# Mutating a minibinder against a LytTR family DNA-binding domain

The target was the LytTR family transcriptional regulator DNA-binding domain-containing protein from Faecalibacillus intestinalis.

Target sequence: MNDMIFDSLIVQPFYFIRKDNFDRDMKIACTLIQKYINKNHKIITFDFNGKKTAIQLSDIIYLESFLHEITIHAPFNDYKYSSTFNKMMSLINSTNIIRIQKSYAVNLFWVKEIYKEELLLRNGVTLKIGKKYQQDVLASYKEYLLK

Starting binder: MSLPKILKKLGLKGEDLPVIPYIPGKGNISDEEAAKKIEKMYIQQPLSLLAKIIKEFEKLVKKYNNKDLKENLEIVKKAYEKKKKSQ

All structures and effects on binding described here came from computer prediction, not laboratory measurement.

## Trial 1: tyrosine 22 to aspartate, lysine 52 to glutamate

The predicted verdict on these binder mutations was weaker binding. Tyr22, in a loop, had rested against target Ile17 and Lys19, while Lys52 grazed target Tyr36. The variant could not be placed reliably, leaving the cause uncertain, and the starting binder remained the working design.

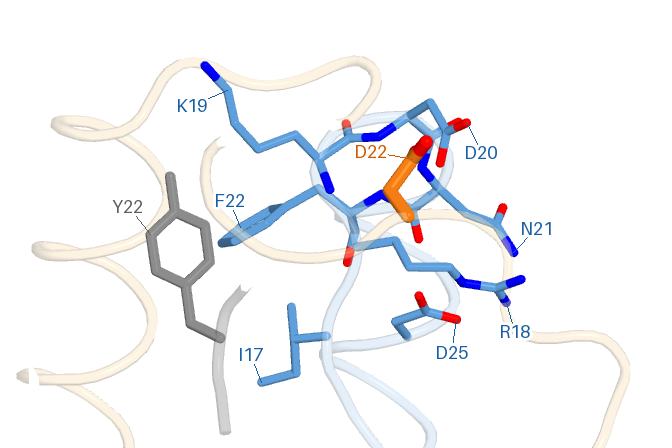
Tyrosine 22 to aspartate near target Ile17 and Lys19, with the old side chain gray, the new one orange and target residues blue. The close-ups each come from a single predicted structure, whose polar contacts are dashed; the text goes by what most predictions agree on, which may be fewer bonds.

## Trial 2: glutamate 15 to serine, lysine 37 to arginine, isoleucine 38 to glycine

When these mutations were introduced, the modelled complex was weaker. Glu15 had lacked a lasting contact, but in helix 2, Lys37 had met target Phe22, and Ile38 had covered Phe22 and Met26. No dependable pose emerged. Glycine may have removed useful nonpolar surface and loosened the helix.

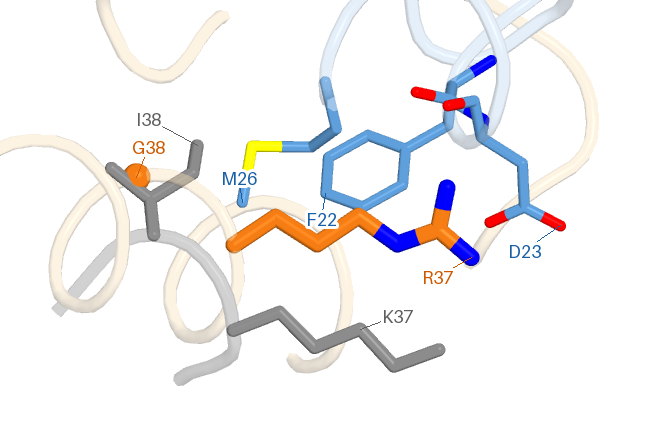
Lysine 37 to arginine and isoleucine 38 to glycine, near target Phe22 and Met26.

## Trial 3: glycine 11 to arginine, aspartate 31 to leucine

Given this pair, the binder was expected to bind worse. Gly11 had only brushed target Val11, whereas Asp31, in helix 2, had formed a salt bridge with target Lys19. Leucine cannot supply that charge, a possible explanation, although the variant's placement was uncertain.

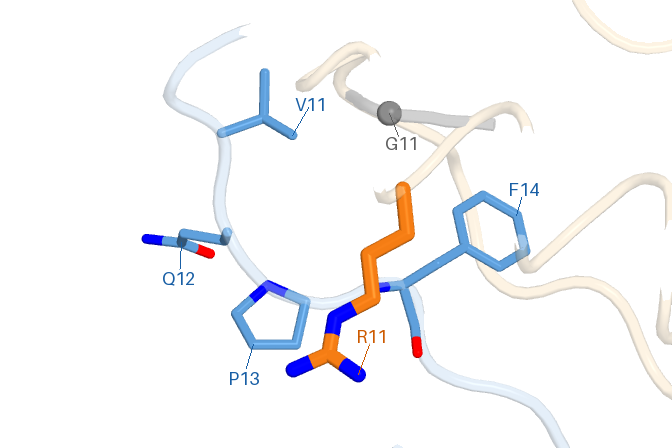
Glycine 11 to arginine, near target Val11 and Phe14.

## Trial 4: leucine 12 to aspartate, lysine 13 to serine, isoleucine 38 to alanine

The computed verdict was much weaker binding. Leu12 and Lys13 had made only glancing contact around target Val11, and the variant had no reliable pose. Shrinking Ile38 again accompanied a loss, suggesting that target Phe22 and Met26 needed a bulky partner, though this mutation was never tested alone.

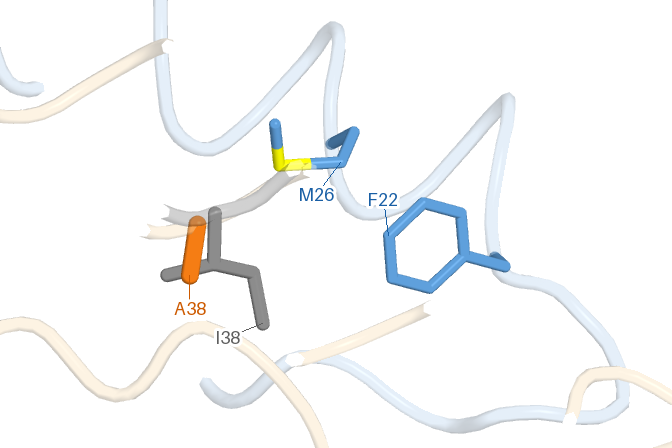
Isoleucine 38 to alanine, near target Phe22 and Met26.

## Trial 5: aspartate 31 to glutamine

With Gln31 introduced, the predicted complex was weaker. Glutamine is polar but neutral, so it cannot replace the salt bridge to target Lys19. Although the pose was unresolved, this isolated change suggested that the negative charge mattered, consistent with the leucine variant.

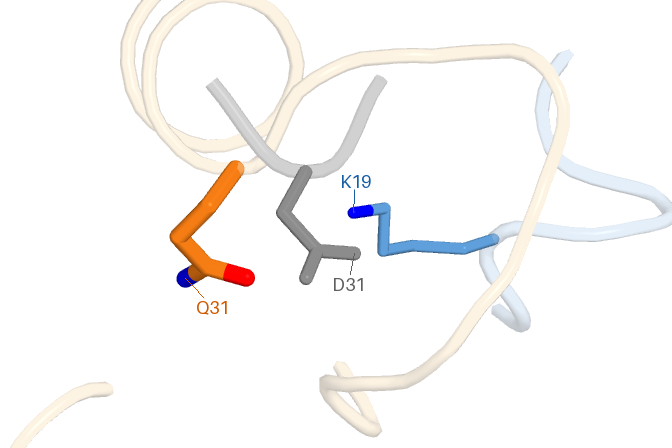
Aspartate 31 to glutamine, beside target Lys19.

## Trial 6: aspartate 16 to glutamine, proline 46 to lysine

With these mutations, the binder was expected to hold the target less well. Asp16 had paired with target Lys39, and Pro46 had lain against target Ile37 and His41. No convincing pose was found; losing either the charge or proline's loop rigidity could have contributed.

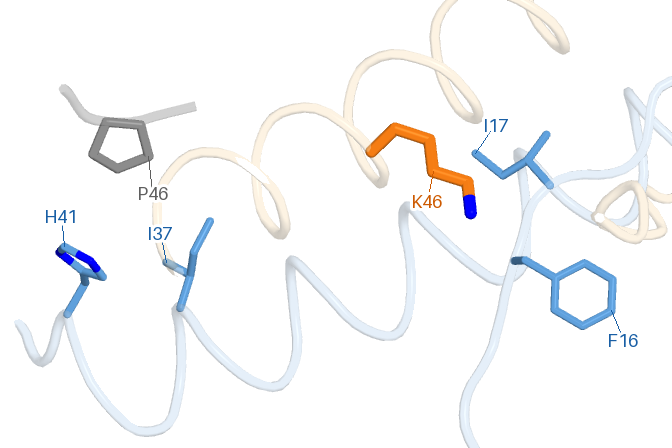
Proline 46 to lysine, near target Ile37 and His41.

## Trial 7: lysine 55 to phenylalanine

The predicted verdict on Phe55 was improved binding. Lys55, in helix 3, had found no steady partner, whereas the ring lay against target Arg122. Aromatic rings can pack favorably with arginine, whose charge would repel lysine. Binder Leu47 also reached target Pro75 and Phe76, and binder Ser48 hydrogen-bonded to target Ser58, while Pro46 left target His41. This became the working design.

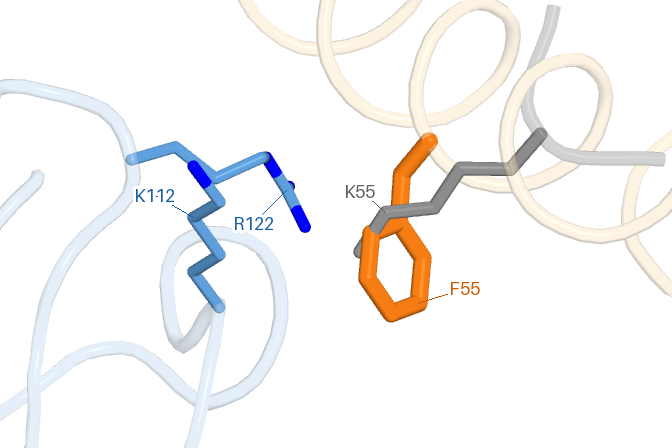
Lysine 55 to phenylalanine, near target Lys112 and Arg122.

## Trial 8: leucine 17 to lysine, lysine 52 to arginine, tyrosine 80 to phenylalanine

When these were introduced, the modelled complex was much tighter. Leu17 had packed against target Tyr36; Lys17 merely skimmed Tyr36 and Lys147. Arg52 kept lysine's contact with target Phe109 and added a hydrogen bond to Tyr36. In helix 4, Phe80 settled against target Trp110, which tyrosine had only grazed, and binder Leu47 joined it. Removing the hydroxyl may have suited this nonpolar patch, but credit could not be divided. All three mutations were carried forward.

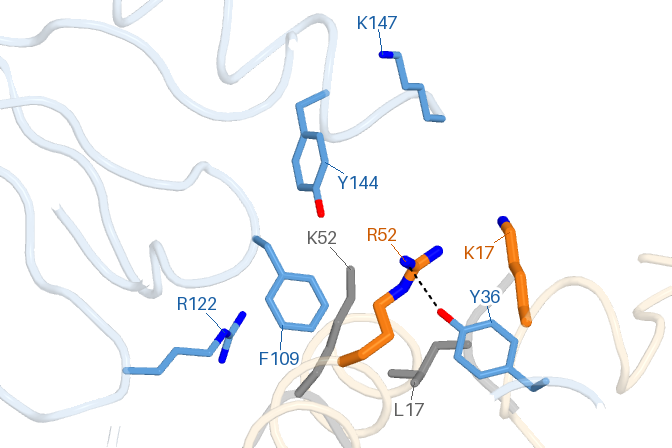
Lysine 52 to arginine and leucine 17 to lysine, near target Tyr36, Phe109 and Lys147.

## Trial 9: glutamate 15 to glycine, aspartate 16 to tryptophan, lysine 59 to leucine

Given these mutations, the binder was expected to bind far worse. In the working design, Glu15 and Asp16 formed salt bridges with target Lys35 and Lys39, and Lys59 hydrogen-bonded to the target backbone at Leu145 and Lys147. These links vanished and the binder shifted. Trp16 reached target Gln12 and Tyr36, apparently too little compensation.

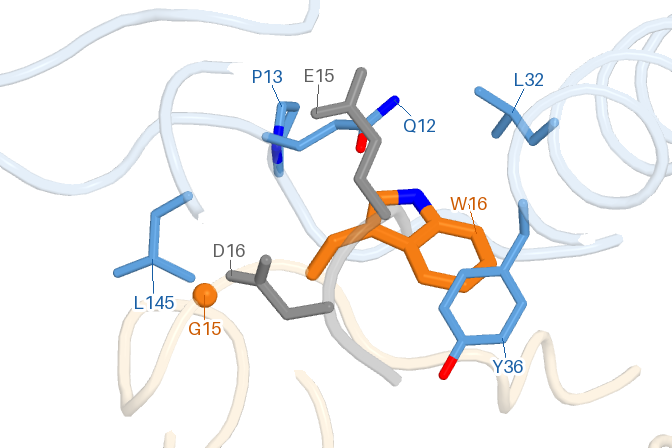
Aspartate 16 to tryptophan and glutamate 15 to glycine, near target Gln12 and Tyr36.

## Trial 10: leucine 12 to tyrosine, proline 18 to tyrosine

The computed verdict was sharply worsened binding. Tyr12 leaned on target Tyr15, where leucine had skimmed Pro13 and Phe14, and Tyr18 retained proline's contact with target Tyr36. However, binder Asp16 lost its salt bridge, and binder Leu47 and Ser48 left target Trp110. The larger rings may have disturbed the wider fit.

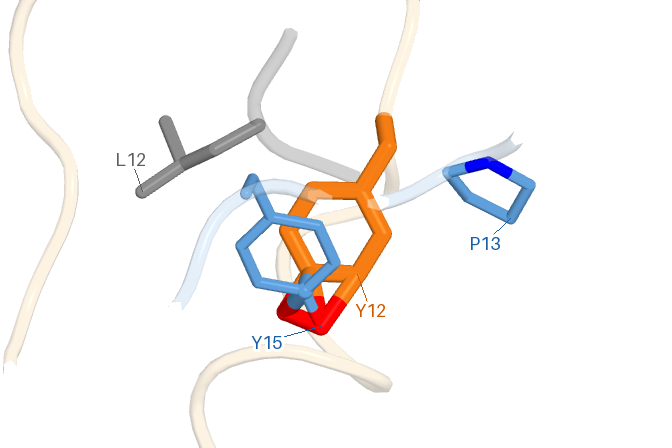
Leucine 12 to tyrosine, near target Pro13 and Tyr15.

## Trial 11: arginine 52 to lysine, lysine 77 to glutamate

With this pair introduced, the predicted complex was tighter. The restored Lys52 stayed against target Phe109 but hydrogen-bonded to Tyr144 instead of Tyr36. Binder Ala51 gained contact with Phe109, while Ser48 left target Trp110. Position 77 had no persistent contact before or after, so any contribution was unexplained. Both mutations entered the working design, showing that Arg52 was dispensable.

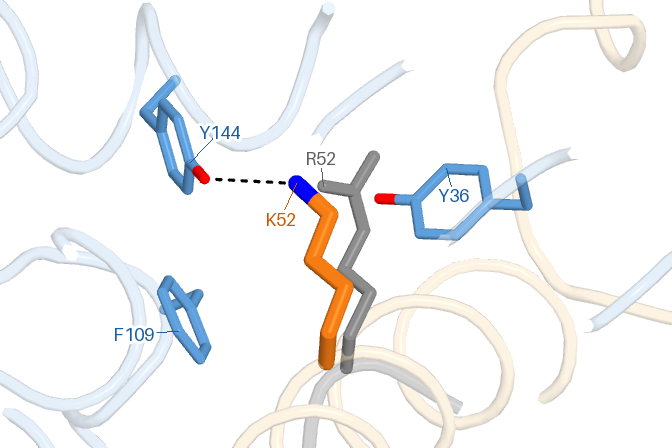
Arginine 52 to lysine, among target Tyr36, Phe109 and Tyr144.

## Trial 12: proline 18 to threonine, proline 21 to aspartate, alanine 34 to valine

Carrying these mutations, the binder was expected to bind much worse. Pro18 had touched target Tyr36, Pro21 had shared a backbone hydrogen bond with target Ile17, and Ala34 had met target Phe22. No replacement held a contact, the pose moved, and binder Ile20 left target Tyr15 and Phe16. The prolines may have shaped this loop, although valine could also have crowded Phe22.

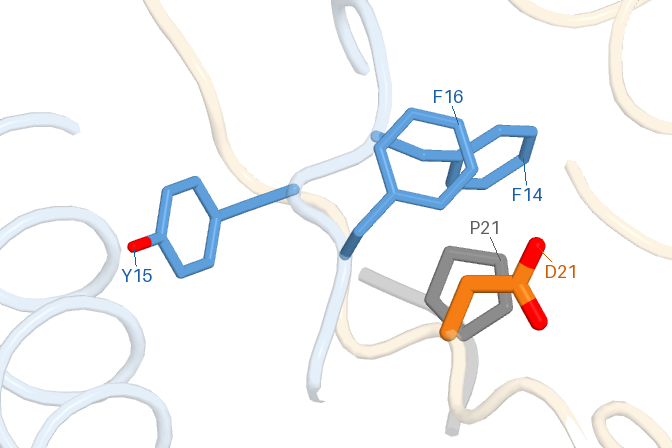
Proline 21 to aspartate, near target Phe14, Tyr15 and Phe16.

## Trial 13: leucine 7 to methionine

The predicted verdict on Met7 was essentially steady binding. This helix 1 position kept target Phe16 and traded Phe14 for Tyr15, suggesting that either nonpolar chain suited these rings. The working design kept leucine.

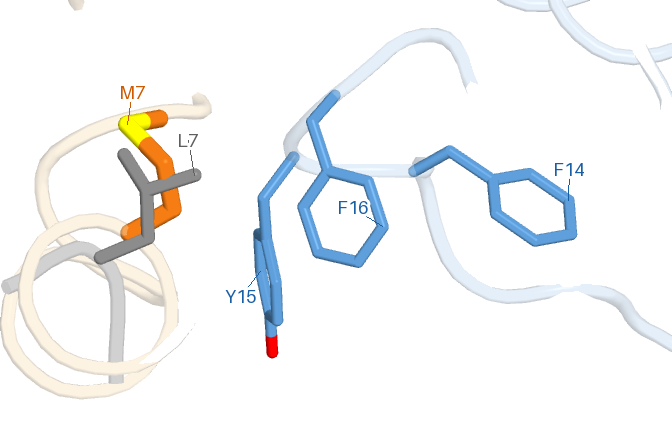
Leucine 7 to methionine, beside target Phe14, Tyr15 and Phe16.

## Trial 14: isoleucine 54 to valine, glutamate 58 to aspartate

When these were introduced, the modelled complex was far weaker. Val54 packed against target Arg122, which isoleucine had grazed, and Asp58 preserved the salt bridge to it. Yet binder Lys17 and Lys52 lost their hydrogen bonds to target Lys147 and Tyr144. The local contacts did not explain the loss; shorter side chains perhaps drew helix 3 out of position.

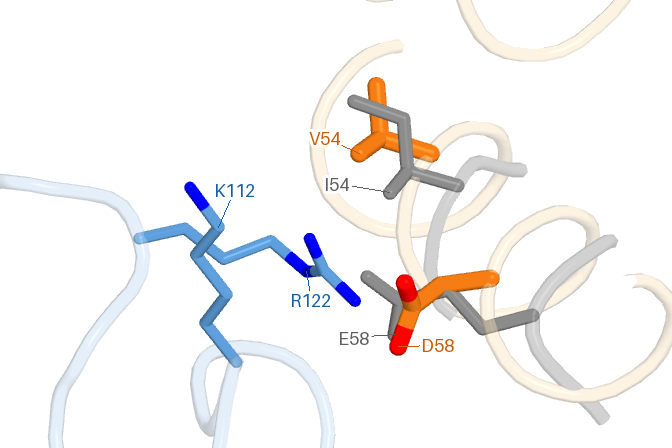
Glutamate 58 to aspartate and isoleucine 54 to valine, near target Lys112 and Arg122.

## Trial 15: serine 30 to aspartate, phenylalanine 55 to isoleucine

Given this pair, the binder was expected to bind far worse. Ser30 had only brushed target Lys19, but Phe55 now nestled among target Phe109, Tyr144 and Leu145. The variant had no trustworthy pose. Isoleucine may have filled this aromatic site poorly, though Asp30 could share the blame.

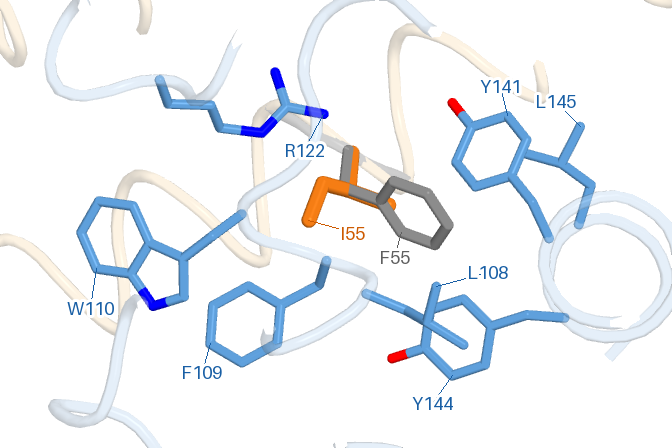
Phenylalanine 55 to isoleucine, near target Phe109, Tyr144 and Leu145.

## Trial 16: valine 19 to proline

The computed verdict on Pro19 was worsened binding. Valine had skimmed target Tyr15, whereas proline packed against Leu32, Ile33 and Tyr36. However, binder Ile20 moved from target Tyr15 and Phe16 to Pro13 and Phe14, and binder Asp16 lost its salt bridge. Proline's constrained backbone probably reshaped the loop unfavorably.

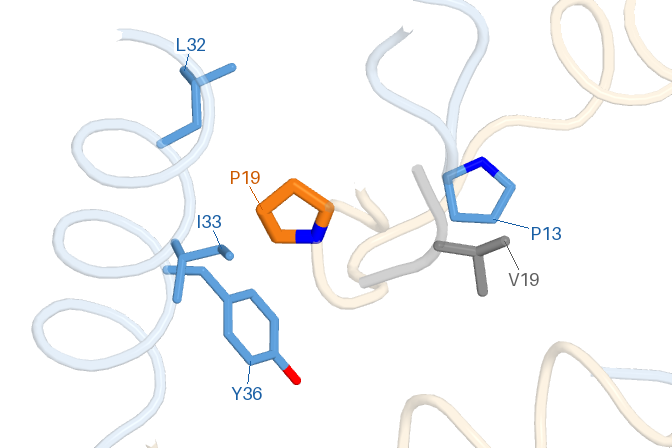
Valine 19 to proline, near target Leu32, Ile33 and Tyr36.

## Trial 17: leucine 12 to methionine

With Met12 introduced, the predicted complex was about as tight as before. Leucine had grazed target Pro13, and methionine reached target Ile10 without evident benefit. The working design kept leucine.

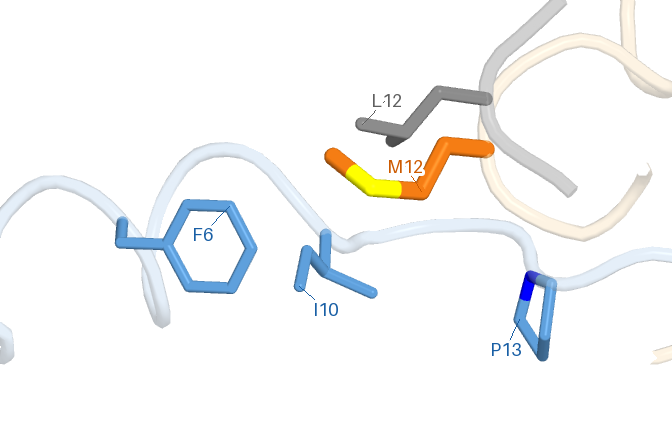
Leucine 12 to methionine, near target Ile10 and Pro13.

## The final design and what the predictions favor

The best design came from trial 11 and differed from the start by Lys17, Phe55, Glu77 and Phe80. It had a confidently modelled interface and much stronger predicted binding.

Final binder: MSLPKILKKLGLKGEDKPVIPYIPGKGNISDEEAAKKIEKMYIQQPLSLLAKIIFEFEKLVKKYNNKDLKENLEIVEKAFEKKKKSQ

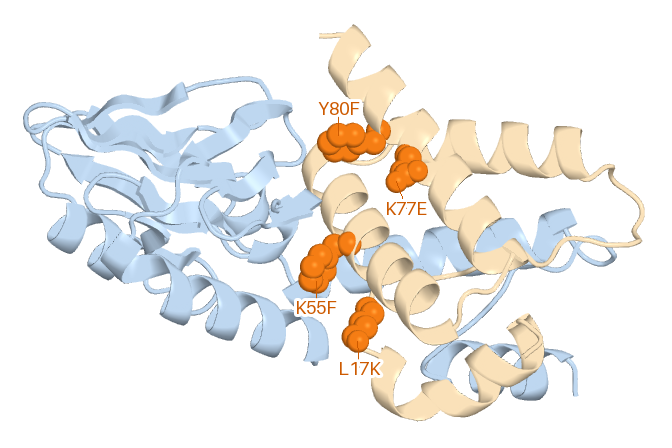
The whole final complex, with the target pale blue, the binder pale orange and the changed side chains as orange spheres.

The predictions favored nonpolar side chains against the target's aromatic patches: binder Phe55 among Phe109, Tyr144 and Leu145, Leu47 and Phe80 against Trp110, Ile38 against Phe22, and leucine or methionine at position 7 against Phe16. They also favored preserving the binder loop from Pro18 to Ile23, with Ile20 against target Tyr15 and Phe16 and backbone hydrogen bonds to target Ile17.

Around these patches, the favored design set acidic Asp16, Asp31 and Glu58 opposite target Lys39, Lys19 and Arg122, while binder Lys17, Lys52 and Lys59 supplied hydrogen bonds. The predictions argued against neutralizing Asp31 or placing proline at position 19. Less certainly, because the mutations came in groups, they disfavored replacing the loop's prolines, removing the other charged contacts, or shrinking positions 38, 54, 55 and 58.